Biochemist: A tyrosine stands among isoleucines and glutamates on the strands of our target, an IPExxxVDY family protein from Streptococcus.

The target sequence is: MLGIELRIAINELVVIDRLLKLLDTSHQIDHSHFFYRNVDMDYSETINWKEYFSTPATGYLHLKRIFLGEYIEDAIIIISGNEDKVDFIIEFQAESLTNKEIKNIKNFILESDMSISDKDIEVFYEEY

The starting nanobody is: QVQLQESGGGLVQPGGSLRLSCAASGRTSSRASLGWFRQAPGKGREFVASIKVRDGSTDYTDSVKGRFTISRDNAKNTMYLQMNNLKPEDTATYYCARNRRSVNLRGLQPLLHWGQGTQVTVSS

Predicted structure:
């Protein structure tokens, strides 16, 4: 399992929608769970992220594929946060990556003209 | 398959203290979120406290701030809830819960991995 964790400042929540567009998710959602005040909702492009994270919240997207410089099958996106900060987590099955491959992933995200810096991106691998 | 087992519940007078334990069998991810929820009779399960394994950051519901402390012993793979200055309103079944990622546990009940629960009764 390879994971990418992005930290998003609460004053930069538009980045969430930009990331979802960058990853080419709009027609790839298999199912979703966006919990808000104890209600399980489906993902919607009309979600007001400021309202959603005005109380602690977590949403899940299960995607048939995403684009991360190349197409990746069966990915999970987790968007979790509160009024102070939001974490955007991308997970998919992969073998461990070389340093070059990690750099390519980071560069794909960094070159998207978002308010995200290298220090806000962590790529990790866990064996399952 | 990880199993969660709570212990340390009991009957206590108002103002008293209890320490709950949640032992996990098997590996806990360094990126996991762990927490305590409680359920009073006739009510839904509510968030009490959480701890993130990676950085030790904690979160508490307002009604327990300053009275309850969540902690973890990585070597024992055990999470604790120290409950001080207990009130009758704290009476509930307490459940430990886990998610394998560093996420906010509030409102995630259907997606959490649950223990079996331990009863805490605060009676005057």
């Amino acid at each position: 399992m390879l994971g990418i964790e992005l930290r998003i400042a609460i004053n930069e929540l538009v980045v969430i929608d930009r990331l979802l567009k960058l990853l080419d998710t709009s027609h790839q959602i298999d199912h979703s769970h966006f919990f808000y005040r104890n209600v399980d909702m489906d993902y919607s492009e009309t979600i007001n992220w400021k309202e959603y994270f005005s109380t602690p919240a977590t949403g899940y997207l299960h995607l048939k594929r995403i684009f991360l410089g190349e197409y990746i099958e069966d990915a999970i996106i987790i968007i979790s946060g509160n009024e102070d900060k939001v974490d955007f987590i991308i997970e998919f099955q992969a073998e461990s990556l070389t340093n070059k491959e990690i750099k390519n992933i980071k560069n794909f995200i960094l070159e998207s003209d978002m308010s995200i810096s290298d220090k806000d991106i962590e790529v990790f691998y866990e064996e399952y | 398959q990880v199993q969660l087992q709570e212990s340390g519940g009991g009957l206590v007078q108002p103002g008293g203290s209890l320490r709950l334990s949640c032992a996990a069998s098997g590996r806990t991810s360094s990126r996991a979120s762990l927490g305590w929820f409680r359920q009073a009779p006739g009510k839904g399960r509510e968030f009490v406290a959480s701890i993130k394994v990676r950085d030790g950051s904690t979160d508490y519901t307002d009604s327990v701030k300053g009275r309850f402390t969540i902690s973890r012993d990585n070597a024992k793979n055990t999470m604790y809830l120290q409950m001080n200055n207990l009130k009758p309103e704290d009476t509930a079944t307490y459940y430990c819960a886990r998610n394998r990622r560093s996420v906010n546990l509030r409102g995630l009940q259907p997606l959490l991995h649950w223990g079996q629960g331990t009863q805490v009764t605060v009676s005057s």

Structural biologist: Every structure and outcome here is computed, with nothing measured in a lab. Numbering is sequential along each chain, not by an antibody scheme. Each round edits the parent sequence, meaning the best nanobody so far.

Biochemist: What happens with p.Arg31Ser + p.Leu108Thr?

Structural biologist: Arg31, in CDR1, forms salt bridges with target Glu5 and Glu122 and rests on Phe124. Leu108, in CDR3, lies against target Phe35, Thr58 and Tyr60. Computed binding goes down sharply. No reliable pose emerges, so the lost charge and the smaller hydrophobic surface both remain suspects.

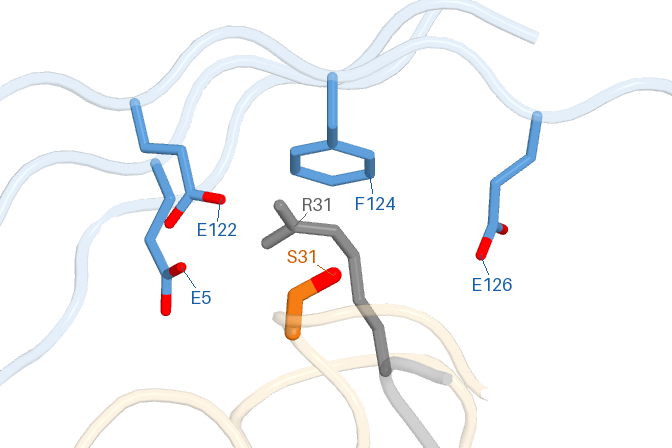
Binder edit p.Arg31Ser, with the old side chain gray, the new one orange, and target Glu5, Glu122 and Phe124 blue. Only one of the repeated predictions is pictured each time, with dashes for its possible hydrogen bonds; the text follows the consensus of the predictions, so the two can differ.

Biochemist: And p.Asn104Phe, in CDR3?

Structural biologist: Asn104 touches target Pro56, hydrogen-bonds to the Gly81 backbone, and makes backbone hydrogen bonds with Thr58 and Ser80. The predicted effect is positive, and this becomes the parent sequence. Phe104 keeps the bonds to target Thr58 and Ser80 while covering Pro56, Gly81 and Asn82, probably burying more surface. The pose shifts, and binder Asp55 pairs with target Lys85.

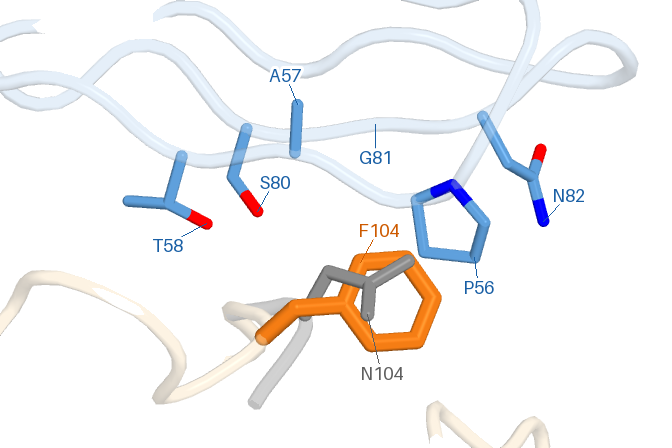
Edit p.Asn104Phe beside target Pro56, Gly81 and Asn82.

Biochemist: What about p.Arg106Phe?

Structural biologist: Arg106, in CDR3, only grazes target Thr58. The edit is predicted to be very harmful. The ring reaches target Pro56, but binder Val103 and Leu111 lose target Ile78 and Ile76 respectively, suggesting that the loop sits less well.

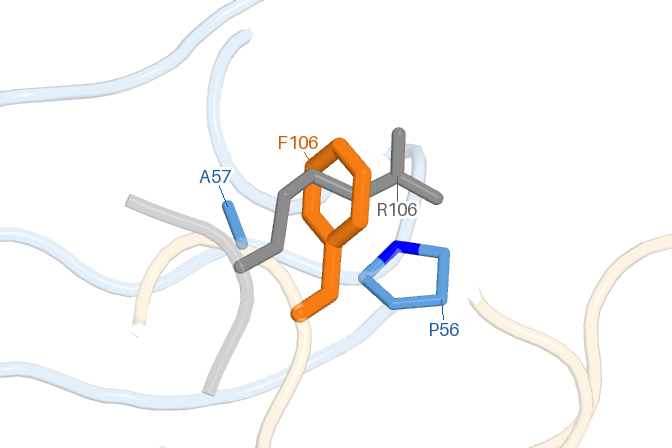
Edit p.Arg106Phe near target Pro56 and Ala57.

Biochemist: How does p.Arg31Phe + p.Val103Met fare?

Structural biologist: Arg31 engages target Glu5, Glu122 and Phe124; Val103, in CDR3, sits on target Ile78 and Ser80. The pair is expected to reduce affinity. In a shifted pose, Phe31 finds no lasting partner and Met103 meets target Thr58 instead. The lost salt bridges may matter, but neither edit is isolated.

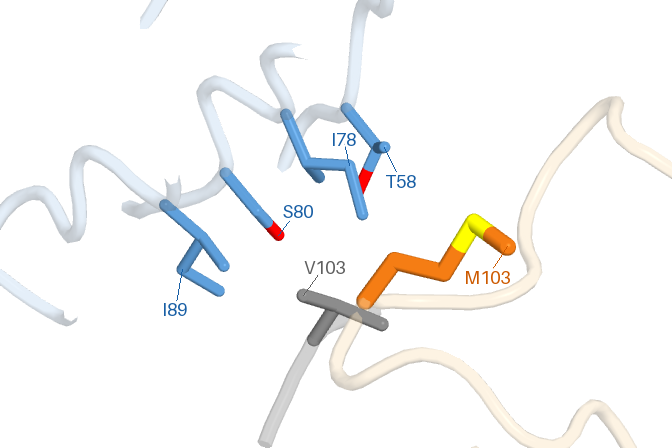
Edit p.Val103Met among target Thr58, Ile78 and Ser80.

Biochemist: And p.Val103Leu + p.Phe104Tyr?

Structural biologist: Val103 contacts target Ile78 and Ser80, and Phe104 covers target Pro56, Gly81 and Asn82. Computed binding goes down. Leu103 keeps the same partners, while Tyr104 trades packing against target Asn82 for a hydrogen bond. Binder Leu111 loses target Ile76 and Ile78, perhaps because the added bulk displaces the loop.

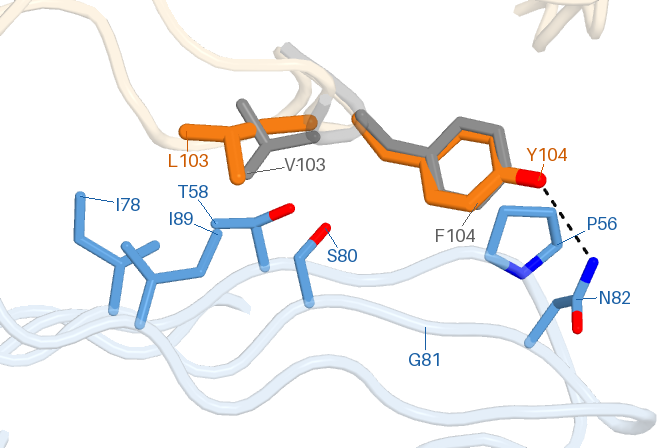
Edits p.Val103Leu + p.Phe104Tyr with target Pro56, Ile78, Ser80 and Asn82.

Biochemist: What comes of p.Ser102Val + p.Phe104Leu?

Structural biologist: Ser102, in CDR3, brushes target Glu5, Asp87 and Ile89; Phe104 occupies the patch around target Pro56. The predicted effect is strongly negative. There is no trustworthy pose to explain it, though losing the aromatic ring may contribute.

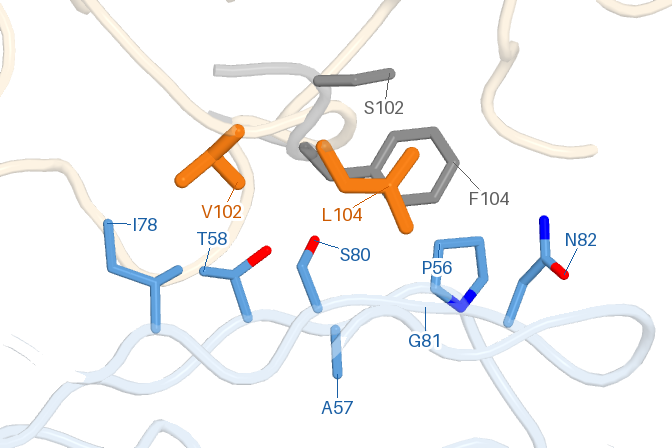
Edits p.Ser102Val + p.Phe104Leu with target Pro56, Ser80, Gly81 and Asn82.

Biochemist: What does p.Val103Tyr do alone?

Structural biologist: The valine rests against target Ile78 and Ser80. Replacing it is predicted to diminish binding. Tyrosine keeps those contacts, adds target Ile89 and hydrogen-bonds to Glu91, but binder Arg31 loses target Phe124 and binder Arg54 loses target Glu5. A bigger residue here seems to cost contacts elsewhere.

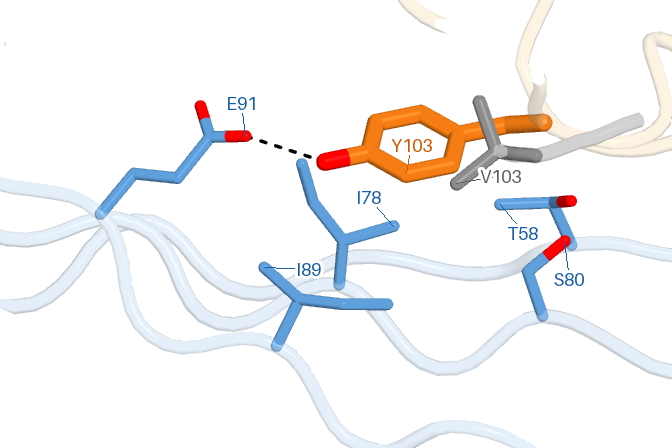
Edit p.Val103Tyr among target Ile78, Ser80, Ile89 and Glu91.

Biochemist: And p.Asp59Asn, in CDR2?

Structural biologist: Asp59 leans on target Pro56. Computed binding falls steeply. Asn59 keeps that contact, and although binder Asp55 loses its salt bridge to target Lys85, the contacts hardly explain so large a drop.

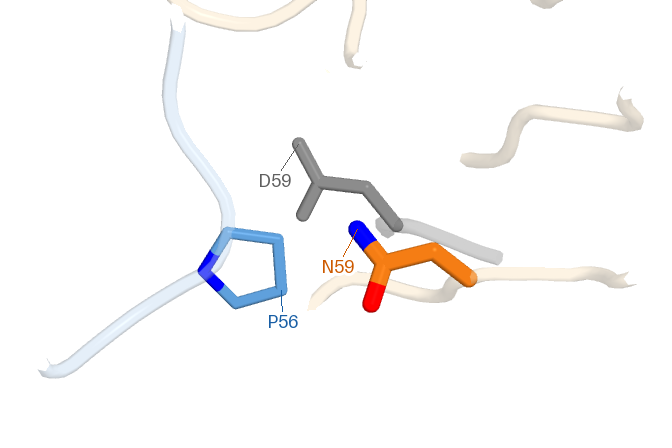
Edit p.Asp59Asn beside target Pro56.

Biochemist: How about p.Arg101Val + p.Val103His?

Structural biologist: Arg101, in CDR3, pairs with target Glu91 and Glu126 and lies on Ile89; Val103 touches target Ile78 and Ser80. This round is expected to reduce affinity greatly. The nanobody cannot be placed reliably; removing a positive charge from an acidic surface is one plausible cause.

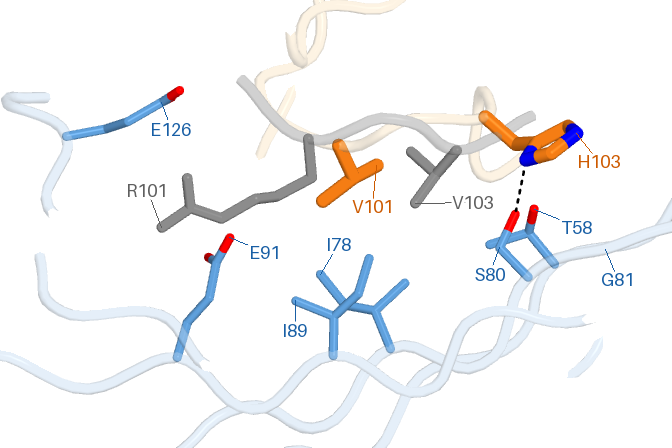
Edits p.Arg101Val + p.Val103His with target Ile78, Ile89, Glu91 and Glu126.

Biochemist: What about p.Arg54Pro + p.Ser102Asp?

Structural biologist: Arg54, in CDR2, pairs with target Glu5 and Glu122 but sits near the positive Arg7. Ser102 skims target Glu5, Asp87 and Ile89. Together the edits are predicted to boost binding, and both join the parent sequence. Pro54 has no stable contact and Asp102 approaches the like-charged target Glu5, so the benefit probably lies elsewhere: binder Arg98 now forms a salt bridge with target Glu126, and binder Arg100 settles against that glutamate.

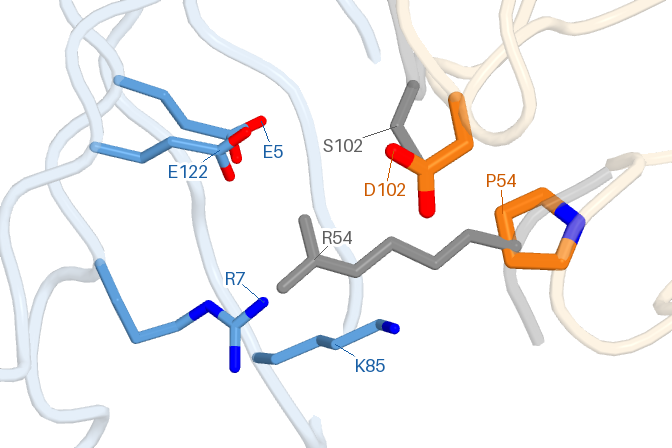
Edits p.Arg54Pro + p.Ser102Asp with target Glu5, Arg7, Lys85 and Glu122.

Biochemist: And p.Pro110Phe?

Structural biologist: Pro110, in CDR3, nestles against target Tyr60. The predicted effect is heavily negative. Phenylalanine scarcely reaches that tyrosine, suggesting that proline's compact, rigid ring fits better.

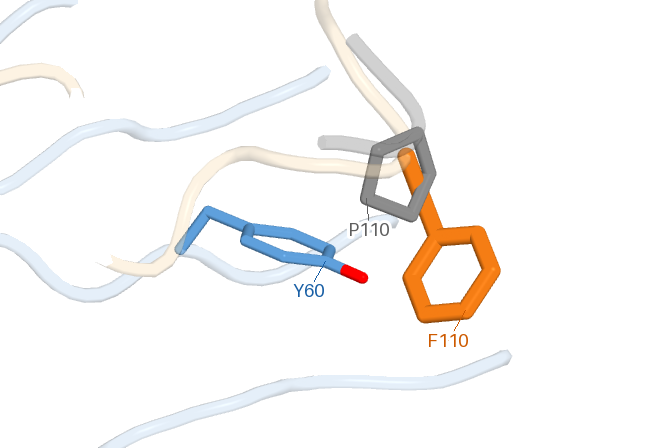
Edit p.Pro110Phe beside target Tyr60.

Biochemist: What does p.Arg100Glu do?

Structural biologist: Arg100, in CDR3, touches target Met1 and forms salt bridges with Glu91 and Glu126. The reversal is predicted to be harmful. The pose moves, Glu100 rests on target Tyr128, and binder Arg98 loses target Glu126. That acidic patch likely prefers a positive partner.

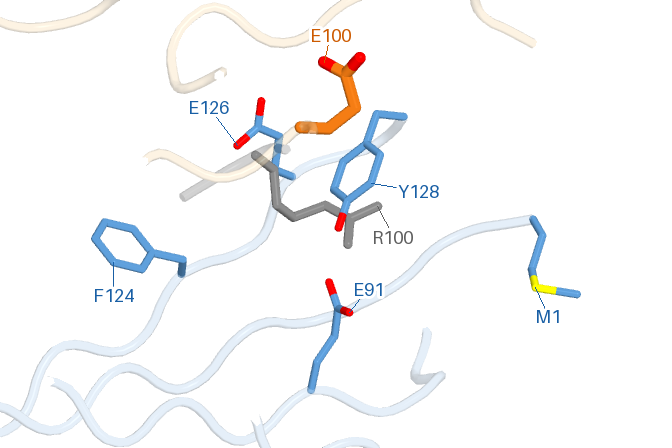
Edit p.Arg100Glu near target Met1, Glu91, Glu126 and Tyr128.

Biochemist: And the combination, p.Arg100Glu + p.Pro110Phe?

Structural biologist: In the parent sequence, Arg100 holds target Glu91 and Glu126, and Pro110 meets target Tyr60. Computed binding drops a long way. The pose shifts, with Glu100 on target Tyr128 and Phe110 just skimming target Tyr60. Apparently neither edit compensates for the other.

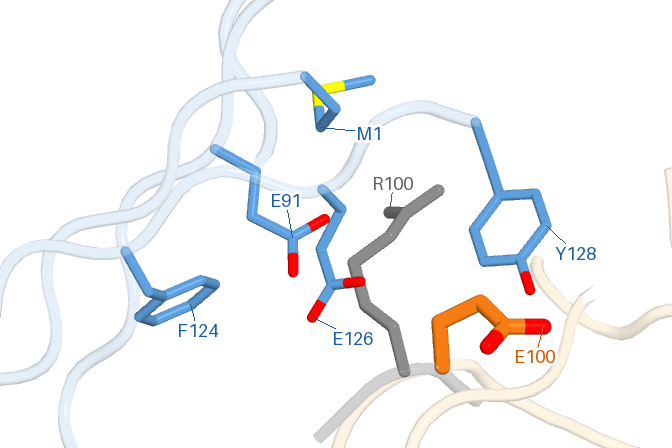
Edit p.Arg100Glu with target Glu91, Phe124, Glu126 and Tyr128.

Biochemist: How does p.Asp55Ile + p.Gly107Asp fare?

Structural biologist: Asp55, in CDR2, now only brushes target Lys85, while Gly107, in CDR3, makes a backbone hydrogen bond with target His33. The predicted effect is negative. Ile55 has no consistent partner, and Asp107 loses the bond, making glancing contact with target His33, Phe35, Thr58 and Tyr60. Glycine may let the backbone approach closely, though either edit could be responsible.

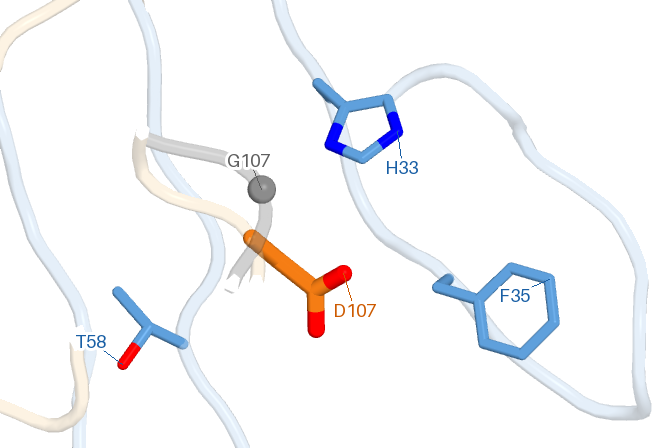
Edit p.Gly107Asp near target His33, Phe35 and Thr58.

Biochemist: What about p.Pro54Lys + p.Arg100Glu?

Structural biologist: Pro54 has no regular partner; Arg100 pairs with target Glu91 and Glu126. These edits are predicted to diminish binding severely. Lys54 hardly reaches target Glu5 and Glu122, and Glu100 sits near target Glu126, where repulsion probably contributes.

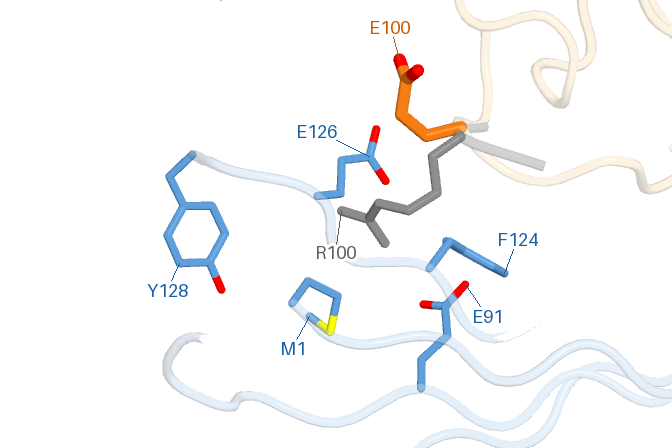
Edit p.Arg100Glu beside target Met1, Glu91 and Glu126.

Biochemist: And the reversion p.Asp102Ser?

Structural biologist: Asp102 lies close to the negative target Glu5. Restoring serine is expected to reduce affinity. Ser102 lightly touches target Glu5, Asp87 and Ile89, while binder Arg98 and Arg100 lose their salt bridges to target Glu126. So aspartate appears useful alongside binder Pro54, perhaps by positioning those arginines.

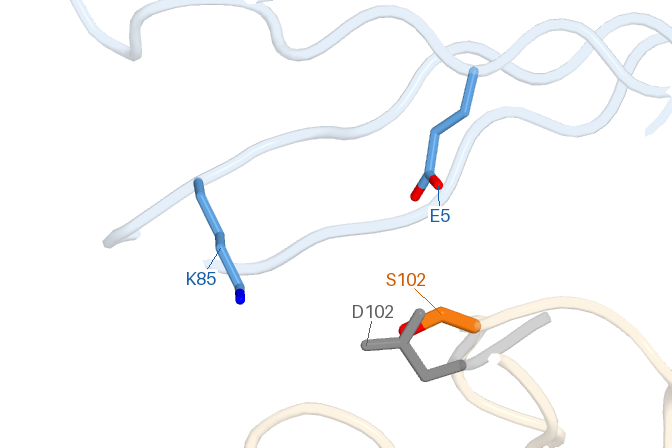
Edit p.Asp102Ser near target Glu5 and Lys85.

Biochemist: What comes of p.Ser29Thr + p.Pro54Lys?

Structural biologist: Ser29, in CDR1, grazes target Glu126, and Pro54 holds nothing steadily. Computed binding goes down. Thr29 remains marginal, while Lys54 forms salt bridges with target Glu5 and Glu122. Binder Arg100 loses its bridge to target Glu126, which may outweigh that gain.

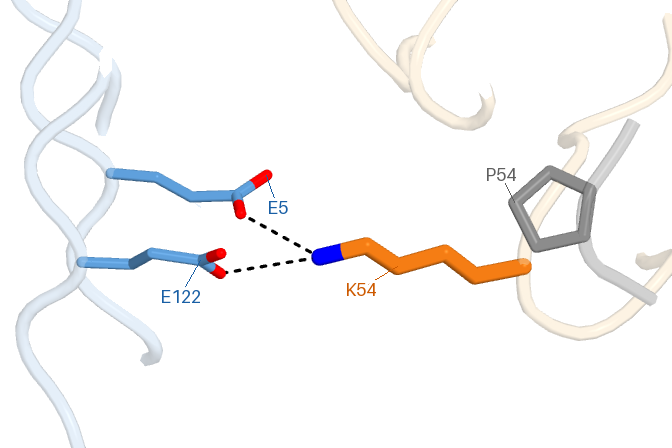
Edit p.Pro54Lys with target Glu5 and Glu122.

Biochemist: And p.Arg31Glu?

Structural biologist: Arg31 pairs with target Glu5 and Glu122, close to Arg7. The edit is predicted to be harmful. Glu31 makes no lasting contact. As the serine and phenylalanine rounds also suggest, this position seems to favor a positive charge.

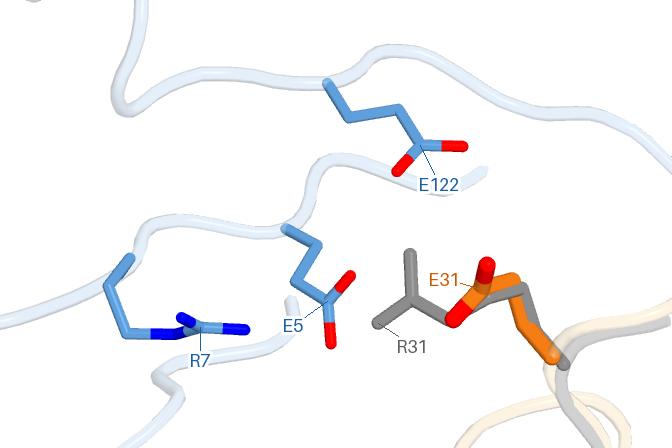
Edit p.Arg31Glu near target Glu5, Arg7 and Glu122.

Biochemist: Which design comes out best overall?

Structural biologist: The one carrying p.Arg54Pro + p.Ser102Asp + p.Asn104Phe. Its computed binding is far better than at the start, and its interface is predicted with confidence.

Its sequence is: QVQLQESGGGLVQPGGSLRLSCAASGRTSSRASLGWFRQAPGKGREFVASIKVPDGSTDYTDSVKGRFTISRDNAKNTMYLQMNNLKPEDTATYYCARNRRDVFLRGLQPLLHWGQGTQVTVSS

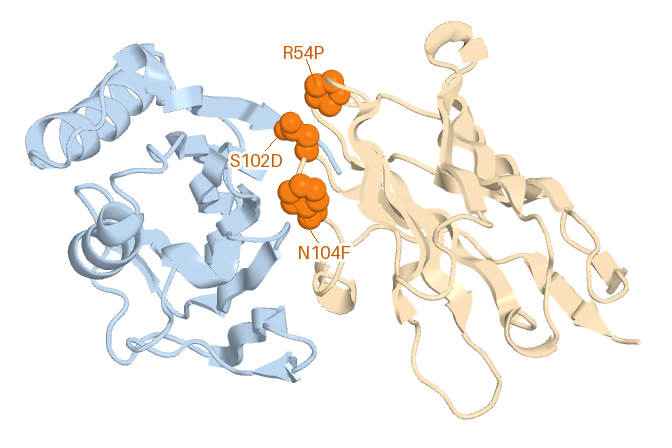
The whole final complex, with the target pale blue, the binder pale orange, and side chains that differ from the start as orange spheres.

Biochemist: So what does this target want from a binder?

Structural biologist: The predictions favor arginines facing its glutamates: binder Arg31 and Arg101 at target Glu5 and Glu122, binder Arg98 at target Glu126, and binder Arg100 at target Glu91 and Glu126. They also favor a snug hydrophobic fit, with binder Phe104 over target Pro56, Gly81 and Asn82, and binder Leu108, Pro110 and Leu111 around target Tyr60. Backbone hydrogen bonds tie binder Phe104 to target Thr58 and Ser80, and binder Gly107 to target His33.

In the binder, they favor a small valine at 103, Asp102 alongside Pro54, and keeping Asp59 and Arg106 despite their sparse contacts. They disfavor acidic residues at 31 or 100, phenylalanine at 106 or 110, and new local contacts that come at the expense of the rest of the interface.